# Side-chain swaps in a minibinder against truncated hemoglobin ctb

The target is ctb, a group 3 truncated hemoglobin from Alphaproteobacteria.

Target sequence: MIIKNPPSPHSNMPAITESMIKELVYNFYEEVRNDDLIGNIFEKIIDGNWDEHLSRMCDFWSSIILSTARYKGQPLLKHLNIPNLNQEHFLRWLHIFEKHAYNIFPKDVALSFVHKAYRIANNLMLGIEFHNKNLNLL

Starting minibinder, 77 residues: MSPKLKKLYKRLRKLLKQLRKLEPRAARNINRYIFFGATEKNNRAYQKELAEIYAENKVLRAKLNSVFRKIRKEEAQ

Folding the sequences together gives this model.
């Protein structure tokens, strides 16, 4: 009989750490800031304060994934001040996010991040559509 | 300005104030959904509040459209 014992079952989902979140956030935003569709939107808003923005986004994802409660911002309100933000921008953002999550993390960990990213993007888009629909009345 | 038109504009301002209050309410609801975990209780609370916001928005938009039509009619006379 030539069948080898399978490896012992291991969690291929290591505990998610702050360092893993930092790696994702830094790699993701490096591509975002250079993207031809969305990069200028982020550069205009951030206006050179990239270190502060990256720290805030690490806090954002830490609050979502690790329940640290460090993020104190209002994601919808921040997006309402961005003119002409639409579905194409969110889909590009999600594409870049997926690429980096799957490059950095095992499949199951990456899927957890990507699923949350889609939920956040979809709810922000609904909030923006709600605001824009009512803006025509104002 | 006619008394009728004054009343219509007063109603318009009141309705616009009510409509504007829905936005911070939606923002708080989204924050709750994003940050307070995906428990069954929190998801139900999020969906309920979202439905209430959308229902109130629909009513307010209908009332606003009615007031706008009355103002246009009154001003055309």
């Amino acid at each position: 009989m030539i069948i080898k014992n399978p490896p012992s079952p291991h969690s291929n989902m290591p505990a998610i750490t702050e360092s893993m979140i930092k790696e994702l956030v830094y790699n993701f935003y490096e591509e975002v800031r250079n993207d031809d569709l969305i990069g200028n939107i982020f550069e205009k808003i951030i206006d050179g304060n990239w270190d502060e923005h990256l720290s805030r986004m690490c806090d954002f994802w830490s609050s979502i994934i690790l329940s640290t409660a460090r993020y104190k911002g209002q994601p919808l309100l921040k997006h309402l001040n961005i003119p002409n933000l639409n579905q194409e921008h969110f889909l590009r953002w999600l594409h870049i996010f997926e690429k980096h999550a799957y490059n950095i993390f095992p499949k199951d960990v990456a899927l957890s991040f990507v699923h949350k990213a889609y939920r956040i993007a979809n709810n922000l888009m609904l909030g923006i559509e709600f605001h824009n629909k009512n803006l025509n009345l104002l | 300005m006619s008394p009728k038109l004054k009343k219509l504009y007063k109603r318009l301002r009141k309705l616009l104030k009510q409509l504007r209050k829905l936005e911070p309410r939606a923002a708080r609801n989204i924050n709750r959904y994003i940050f307070f975990g995906a428990t069954e209780k929190n998801n139900r609370a999020y969906q309920k509040e979202l439905a209430e916001i959308y229902a109130e928005n629909k009513v307010l938009r209908a009332k606003l459209n009615s007031v706008f039509r009355k103002i246009r009619k009154e001003e055309a006379q």

The site is mostly helical. At one end, the target's Phe60, Ile64, Tyr71 and Ile120 form a hydrophobic patch, met by Ile34 and Phe35 of the binder's first helix. From there the target surface runs past Arg119 and Asn123 to Phe130, His131, Asn134, Leu137 and Leu138, a stretch contacted by the binder's first and second helices.

All structures and changes in binding described here are computed, not measured. Each trial makes a swap in the parent sequence, meaning the best design up to that point.

## Trial 1: Y33Q

With Y33Q, in the first helix, the design is predicted to bind better. Tyr33 lies against the target's Arg119 and Asn123, while glutamine keeps only the Asn123 contact. Elsewhere, binder Ile34 gains target Phe60 and Leu124, and binder Ala26 takes over from Leu22 against target Phe130, although contacts with the target's Leu76 and Leu80 are lost. A slimmer, polar side chain may let the helix settle closer to the hydrophobic patch. The swap is carried forward.

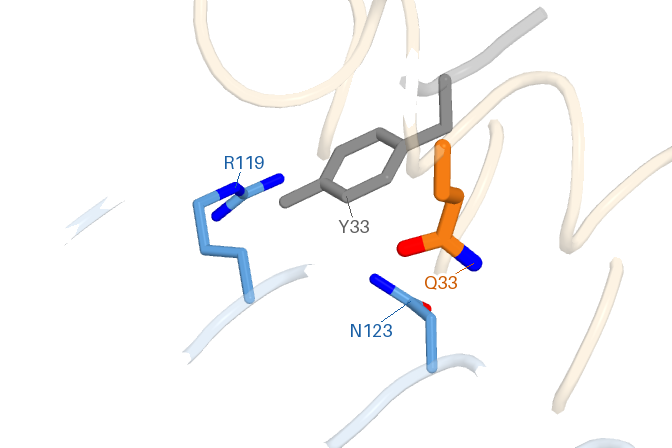
Y33Q beside target Arg119 and Asn123, with the old side chain in gray, the new one in orange and the target's residues in blue. Throughout, dashed lines are the polar contacts of just the one model drawn; a bond that most other predictions lack is treated as absent in the text.

## Trial 2: L19D

L19D is predicted to bind far worse. In the parent sequence, Leu19 of the first helix rests against the target's Leu137; with aspartate, the model cannot place the binder reliably. The likely cost is that a short, charged group must shed water to sit beside a leucine that offers nothing in return. Leu19 stays.

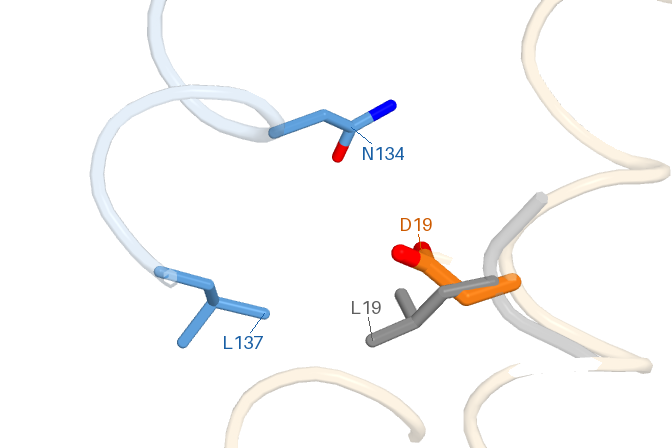
L19D with the target's Asn134 and Leu137.

## Trial 3: L22F

By the model, L22F makes the design far less likely to bind. Leu22, in the first helix, only grazes the target's Phe130, and the variant has no dependable bound arrangement. So slight a contact does not explain so large a loss, though the rigid ring may crowd its surroundings. The swap is dropped.

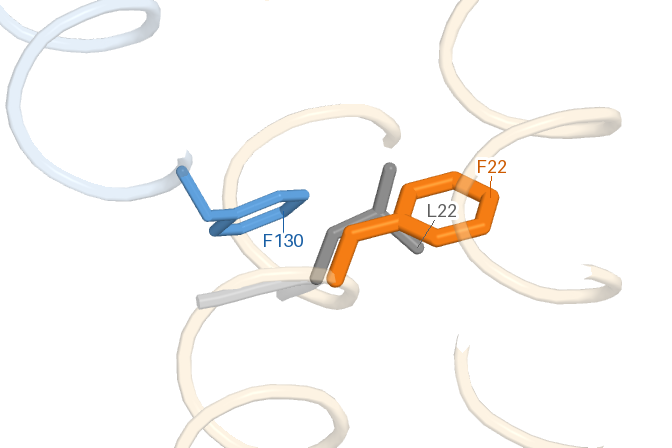
L22F near target Phe130, with the variant laid onto the parent's pose.

## Trial 4: N57Y

The second-helix swap N57Y gives much worse predicted binding. Asn57 sits against the target's Phe130, and with tyrosine there the binder's placement becomes uncertain. Aromatic rings can stack favorably, but only given room and a suitable angle, and a space that fits asparagine may offer neither. The parent sequence is unchanged.

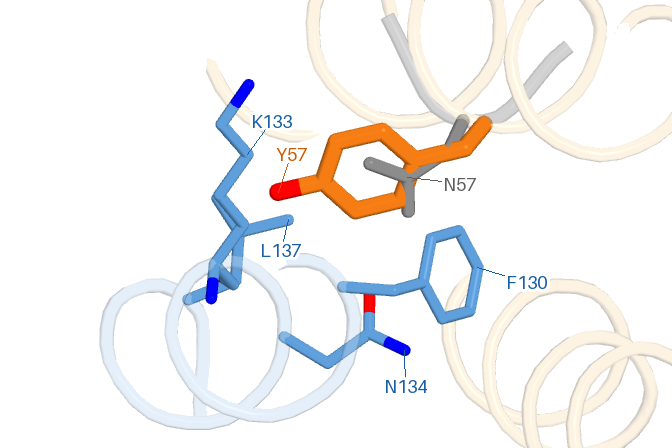
N57Y among target Phe130, Lys133, Asn134 and Leu137.

## Trial 5: N31V

N31V is far less likely to bind, according to the model. Asn31, in the first helix, lightly brushes the target's Gln74, Pro75 and Leu76, and no trustworthy complex emerges with valine. Valine's side chain cannot form hydrogen bonds, and its branching close to the backbone is awkward in a helix; either could contribute. Asn31 is kept.

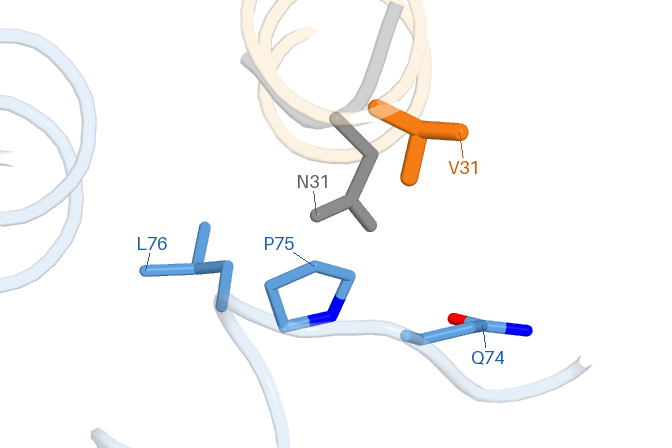
N31V superimposed on the parent's pose, beside target Gln74, Pro75 and Leu76.

## Trial 6: Q33F

Q33F is predicted to bind worse than the parent sequence. Gln33 contacts the target's Asn123, whereas the phenylalanine variant cannot be positioned with confidence. Both tyrosine and phenylalanine now trail glutamine, which suggests that a flexible amide suits this polar neighbor better than an aromatic ring does. Gln33 remains.

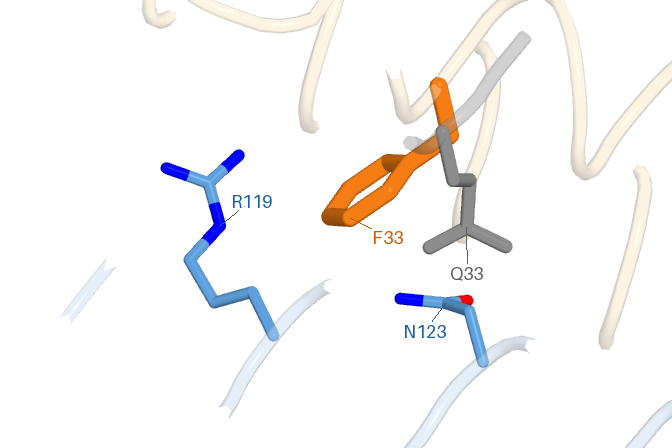
Q33F next to the target's Arg119 and Asn123.

## Trial 7: I34W

The model rates I34W as much less likely to bind. Ile34, near the end of the first helix, nestles among the target's Phe60, Pro75, Ile120, Asn123 and Leu124. Tryptophan leaves the binding geometry unresolved. It is hydrophobic too, but probably too large for a pocket that isoleucine already fills, and the swap is discarded.

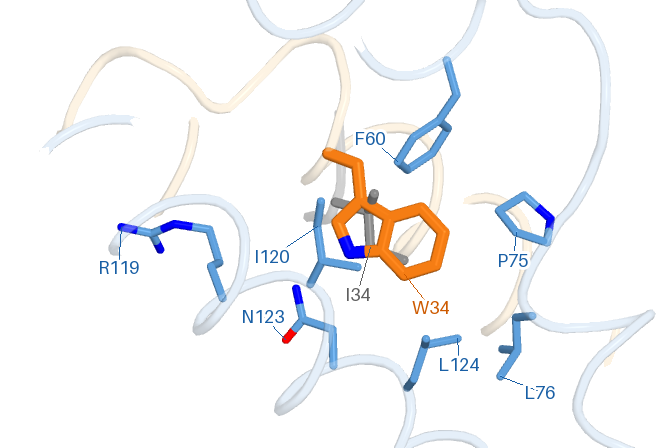
I34W surrounded by target residues including Phe60, Pro75, Ile120, Asn123 and Leu124.

## Trial 8: E23R

Predicted binding is worse with E23R. Glu23, in the first helix, lies against the target's His131 and forms a hydrogen bond with it. The arginine variant has no reliable placement. Arginine reverses the charge, adds length and replaces a hydrogen-bond acceptor with a donor, and this trial cannot separate those effects. The parent sequence stands.

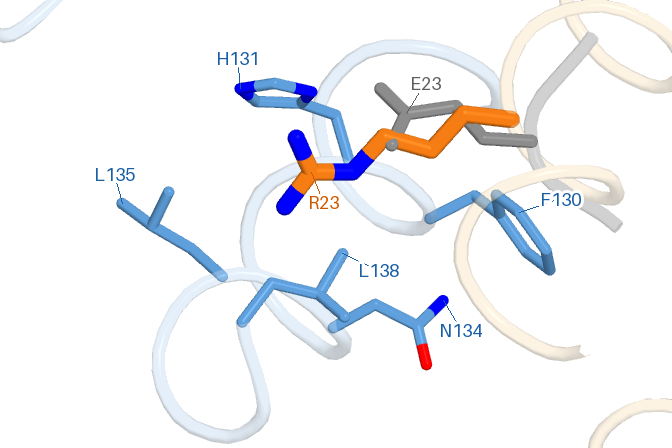
E23R with target Phe130, His131, Asn134, Leu135 and Leu138.

## Trial 9: A38Y

A38Y is predicted to bind far better. Ala38, in the loop after the first helix, hardly reaches the target's Lys116 and Arg119. Tyrosine lies against both and also reaches target Ile64. Lysine and arginine have long hydrocarbon stems and positive tips, both good partners for an aromatic ring, so the gain plausibly comes from covering surface that alanine leaves open. Tyr38 joins Gln33 in the parent sequence.

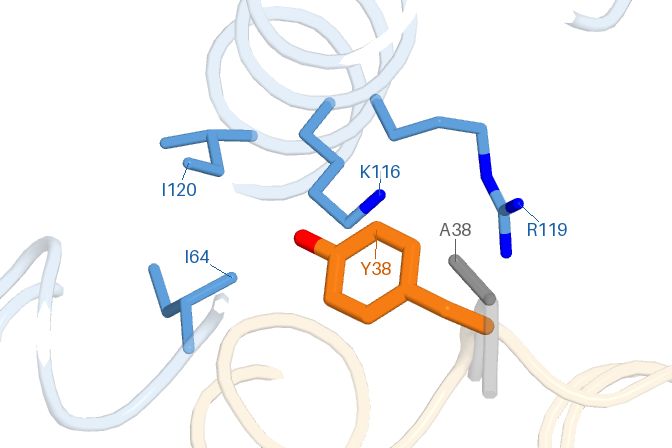
A38Y with target Ile64, Lys116, Arg119 and Ile120.

## Trial 10: Q33F

Made in the parent sequence that now carries Tyr38, Q33F is predicted to bind far worse. Gln33 still touches the target's Asn123, and phenylalanine again leaves the complex uncertain. Seeing the same direction in two backgrounds strengthens the inference that a ring is unwelcome here. Glutamine is retained.

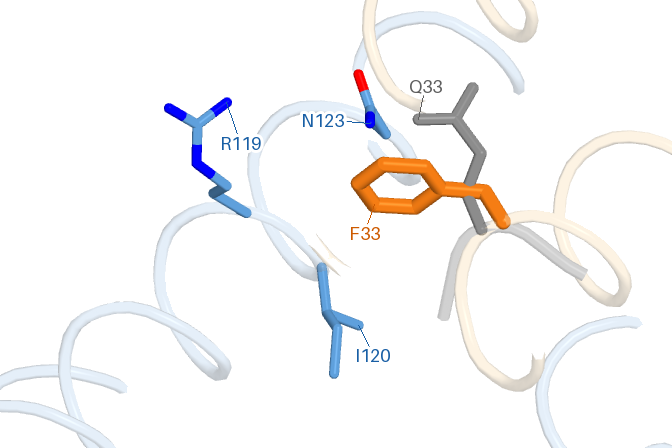
Q33F with target Arg119, Ile120 and Asn123.

## Trial 11: L50W

L50W leaves the design much less likely to bind, by the model. Leu50, in the second helix, only skims the target's Leu126, while tryptophan presses against both Leu126 and Phe130. Binder Leu22 also gains contact with target Phe130, and binder Gln33 forms a hydrogen bond to target Asn123.

The losses lie elsewhere. Hydrogen bonds disappear between binder Asn31 and the backbone of target Leu76, and between the backbone of binder Gly37 and target Arg119. Binder Tyr38 also leaves target Ile64. The bulky ring seems to shift the binder, buying local contact at the expense of more valuable interactions. Leu50 stays.

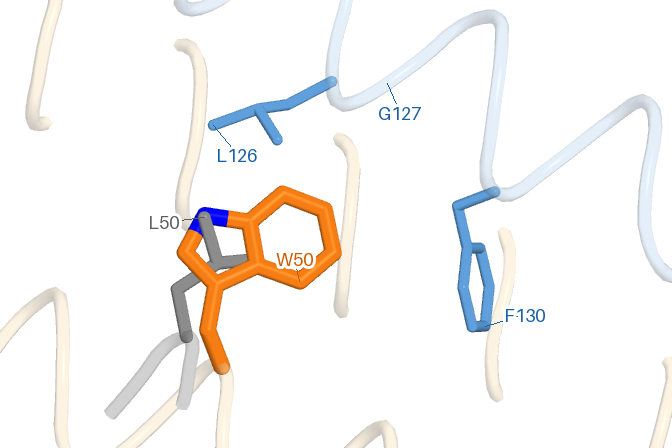
L50W beside target Leu126, Gly127 and Phe130.

## Trial 12: I53R

With I53R, the design is expected to bind far worse. Ile53, in the second helix, leans on the target's Phe130, and the model finds no convincing complex for the variant. Arginine can pair with aromatic rings, but here a compact nonpolar side chain appears to fit better than a long, charged one. The swap is not kept.

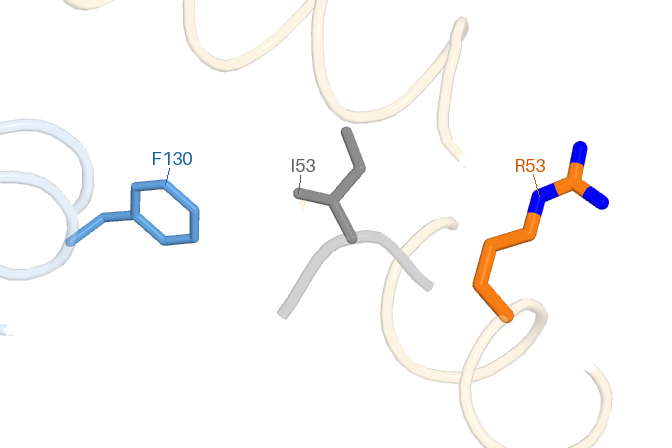
I53R overlaid on the parent's pose, next to target Phe130.

## Trial 13: E23M

E23M makes the design more likely to bind, by the model. Glutamate's hydrogen bond to the target's His131 gives way to methionine lying along His131, Asn134 and Leu138. Binder Arg61 gains contact with target Lys133, plus hydrogen bonds to that residue's backbone and to target Asn134. Meanwhile, binder Tyr54 loses its hydrogen bond to the backbone of target Leu126.

Methionine outranks both glutamate and arginine, so this position seems to prefer flexible nonpolar contact to a charge of either sign. Met23 enters the parent sequence.

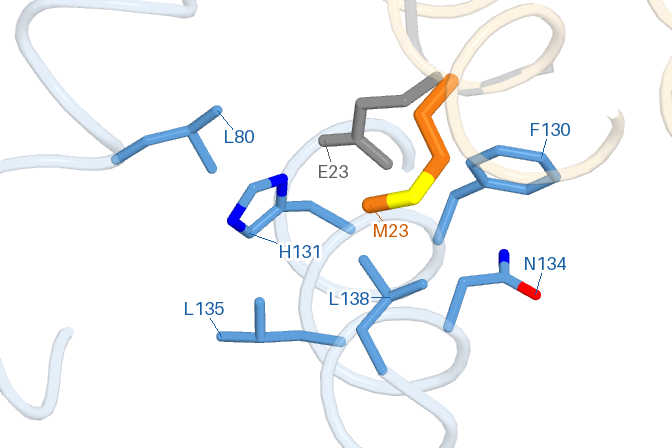
E23M among target residues including His131, Asn134 and Leu138.

## Trial 14: L19P

Predicted binding is far worse for L19P. Leu19 now contacts the target's Asn134, Leu137 and Leu138, and the proline variant has no well-defined position on the target. Proline lacks a backbone amide hydrogen and tends to break helices. Like aspartate, it also removes leucine's nonpolar reach, which may be the cost the two swaps share. Leucine is kept.

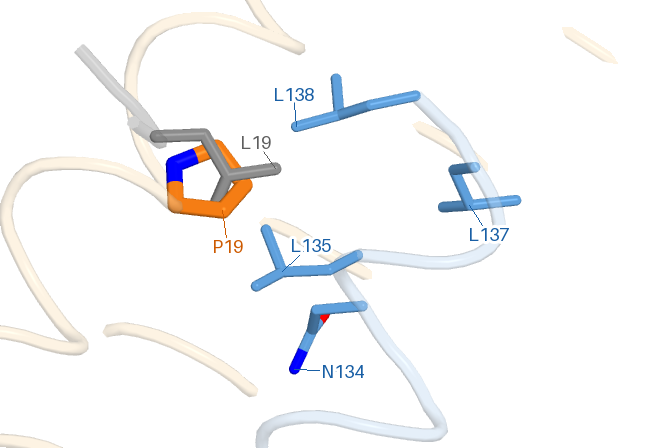
L19P with target Asn134, Leu135, Leu137 and Leu138.

## Trial 15: R61W

R61W is predicted to bind much worse. In the second helix, both arginine and tryptophan touch the target's Lys133 and Leu137 and form a hydrogen bond to its Asn134. Only arginine also bonds to the backbone of Lys133. Losing that bond or the positive charge may matter, but such similar contacts do not fully explain the size of the drop. Arg61 remains.

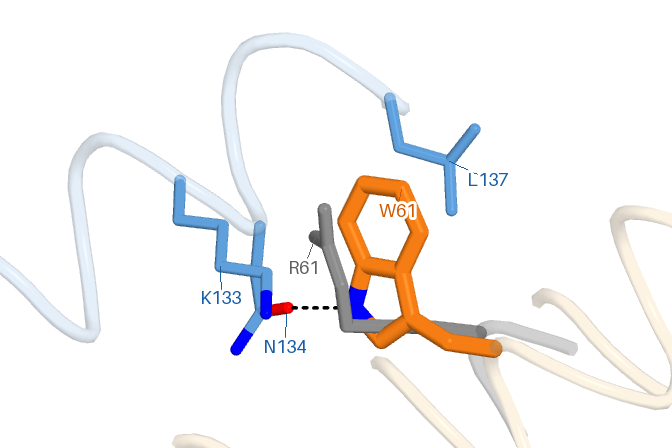
R61W beside target Lys133, Asn134 and Leu137.

## Trial 16: I34R

By the model, I34R is far less likely to bind. Ile34 occupies the largely nonpolar pocket of target Phe60, Pro75, Ile120, Asn123 and Leu124, and with arginine no credible arrangement is found. Burying a charge is costly, and together with the tryptophan result this suggests a pocket selective for both size and hydrophobicity. The parent sequence keeps Ile34.

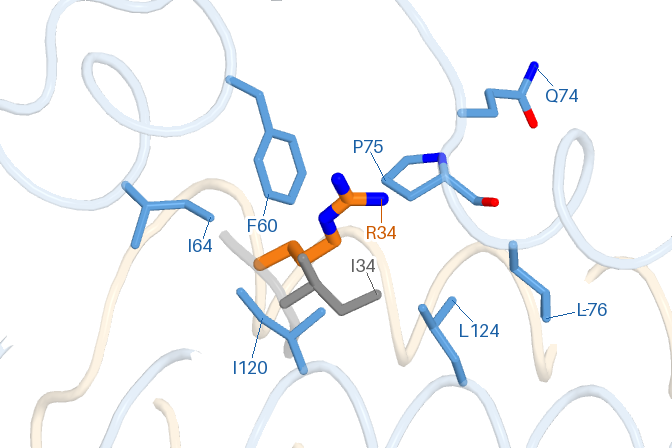
I34R laid onto the parent's pose, among target residues including Phe60, Pro75, Ile120 and Leu124.

## The resulting design: E23M/Y33Q/A38Y

The best design of the series carries E23M/Y33Q/A38Y and is predicted to bind far better than the starting minibinder, with a confidently modelled interface.

Final sequence: MSPKLKKLYKRLRKLLKQLRKLMPRAARNINRQIFFGYTEKNNRAYQKELAEIYAENKVLRAKLNSVFRKIRKEEAQ

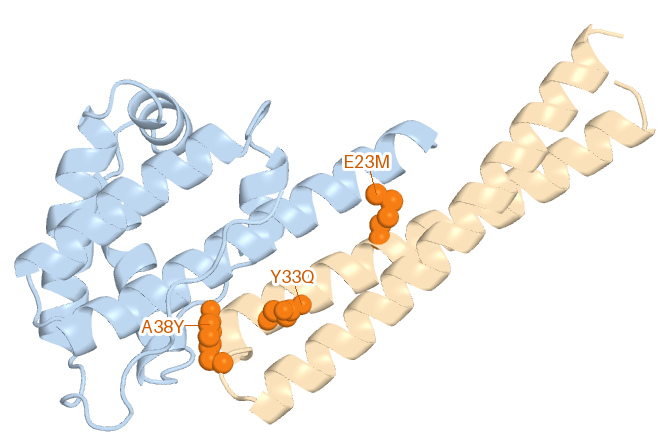
The whole final complex, with the target in pale blue, the binder in pale orange and the side chains of E23M/Y33Q/A38Y as orange spheres.

## What this target wants from a binder

At the hydrophobic patch around target Phe60, the predictions favor a medium-sized aliphatic side chain, binder Ile34. Its neighbor Phe35 shares the patch, though no swap tests it. On the rim, they favor an aromatic residue in the binder's loop, Tyr38, against target Ile64, Lys116 and Arg119. Amides are preferred at binder Asn31, which bonds to the backbone of target Leu76, and at binder Gln33, beside target Asn123.

At the other end of the site, the predictions favor nonpolar Leu19 and Met23 on the binder, covering the target surface from His131 to Leu138. The binder's compact Ile53 and Asn57 suit target Phe130, and its Arg61 supplies hydrogen bonds to target Asn134 and the Lys133 backbone.

The predictions disfavor the charged side chains tried at binder positions 19, 23, 34 and 53, proline at 19, valine at 31, and the aromatic rings tried at 22, 33, 34, 50, 57 and 61. Added bulk appears to pay where it reaches uncovered target surface while leaving the rest of the interface in place.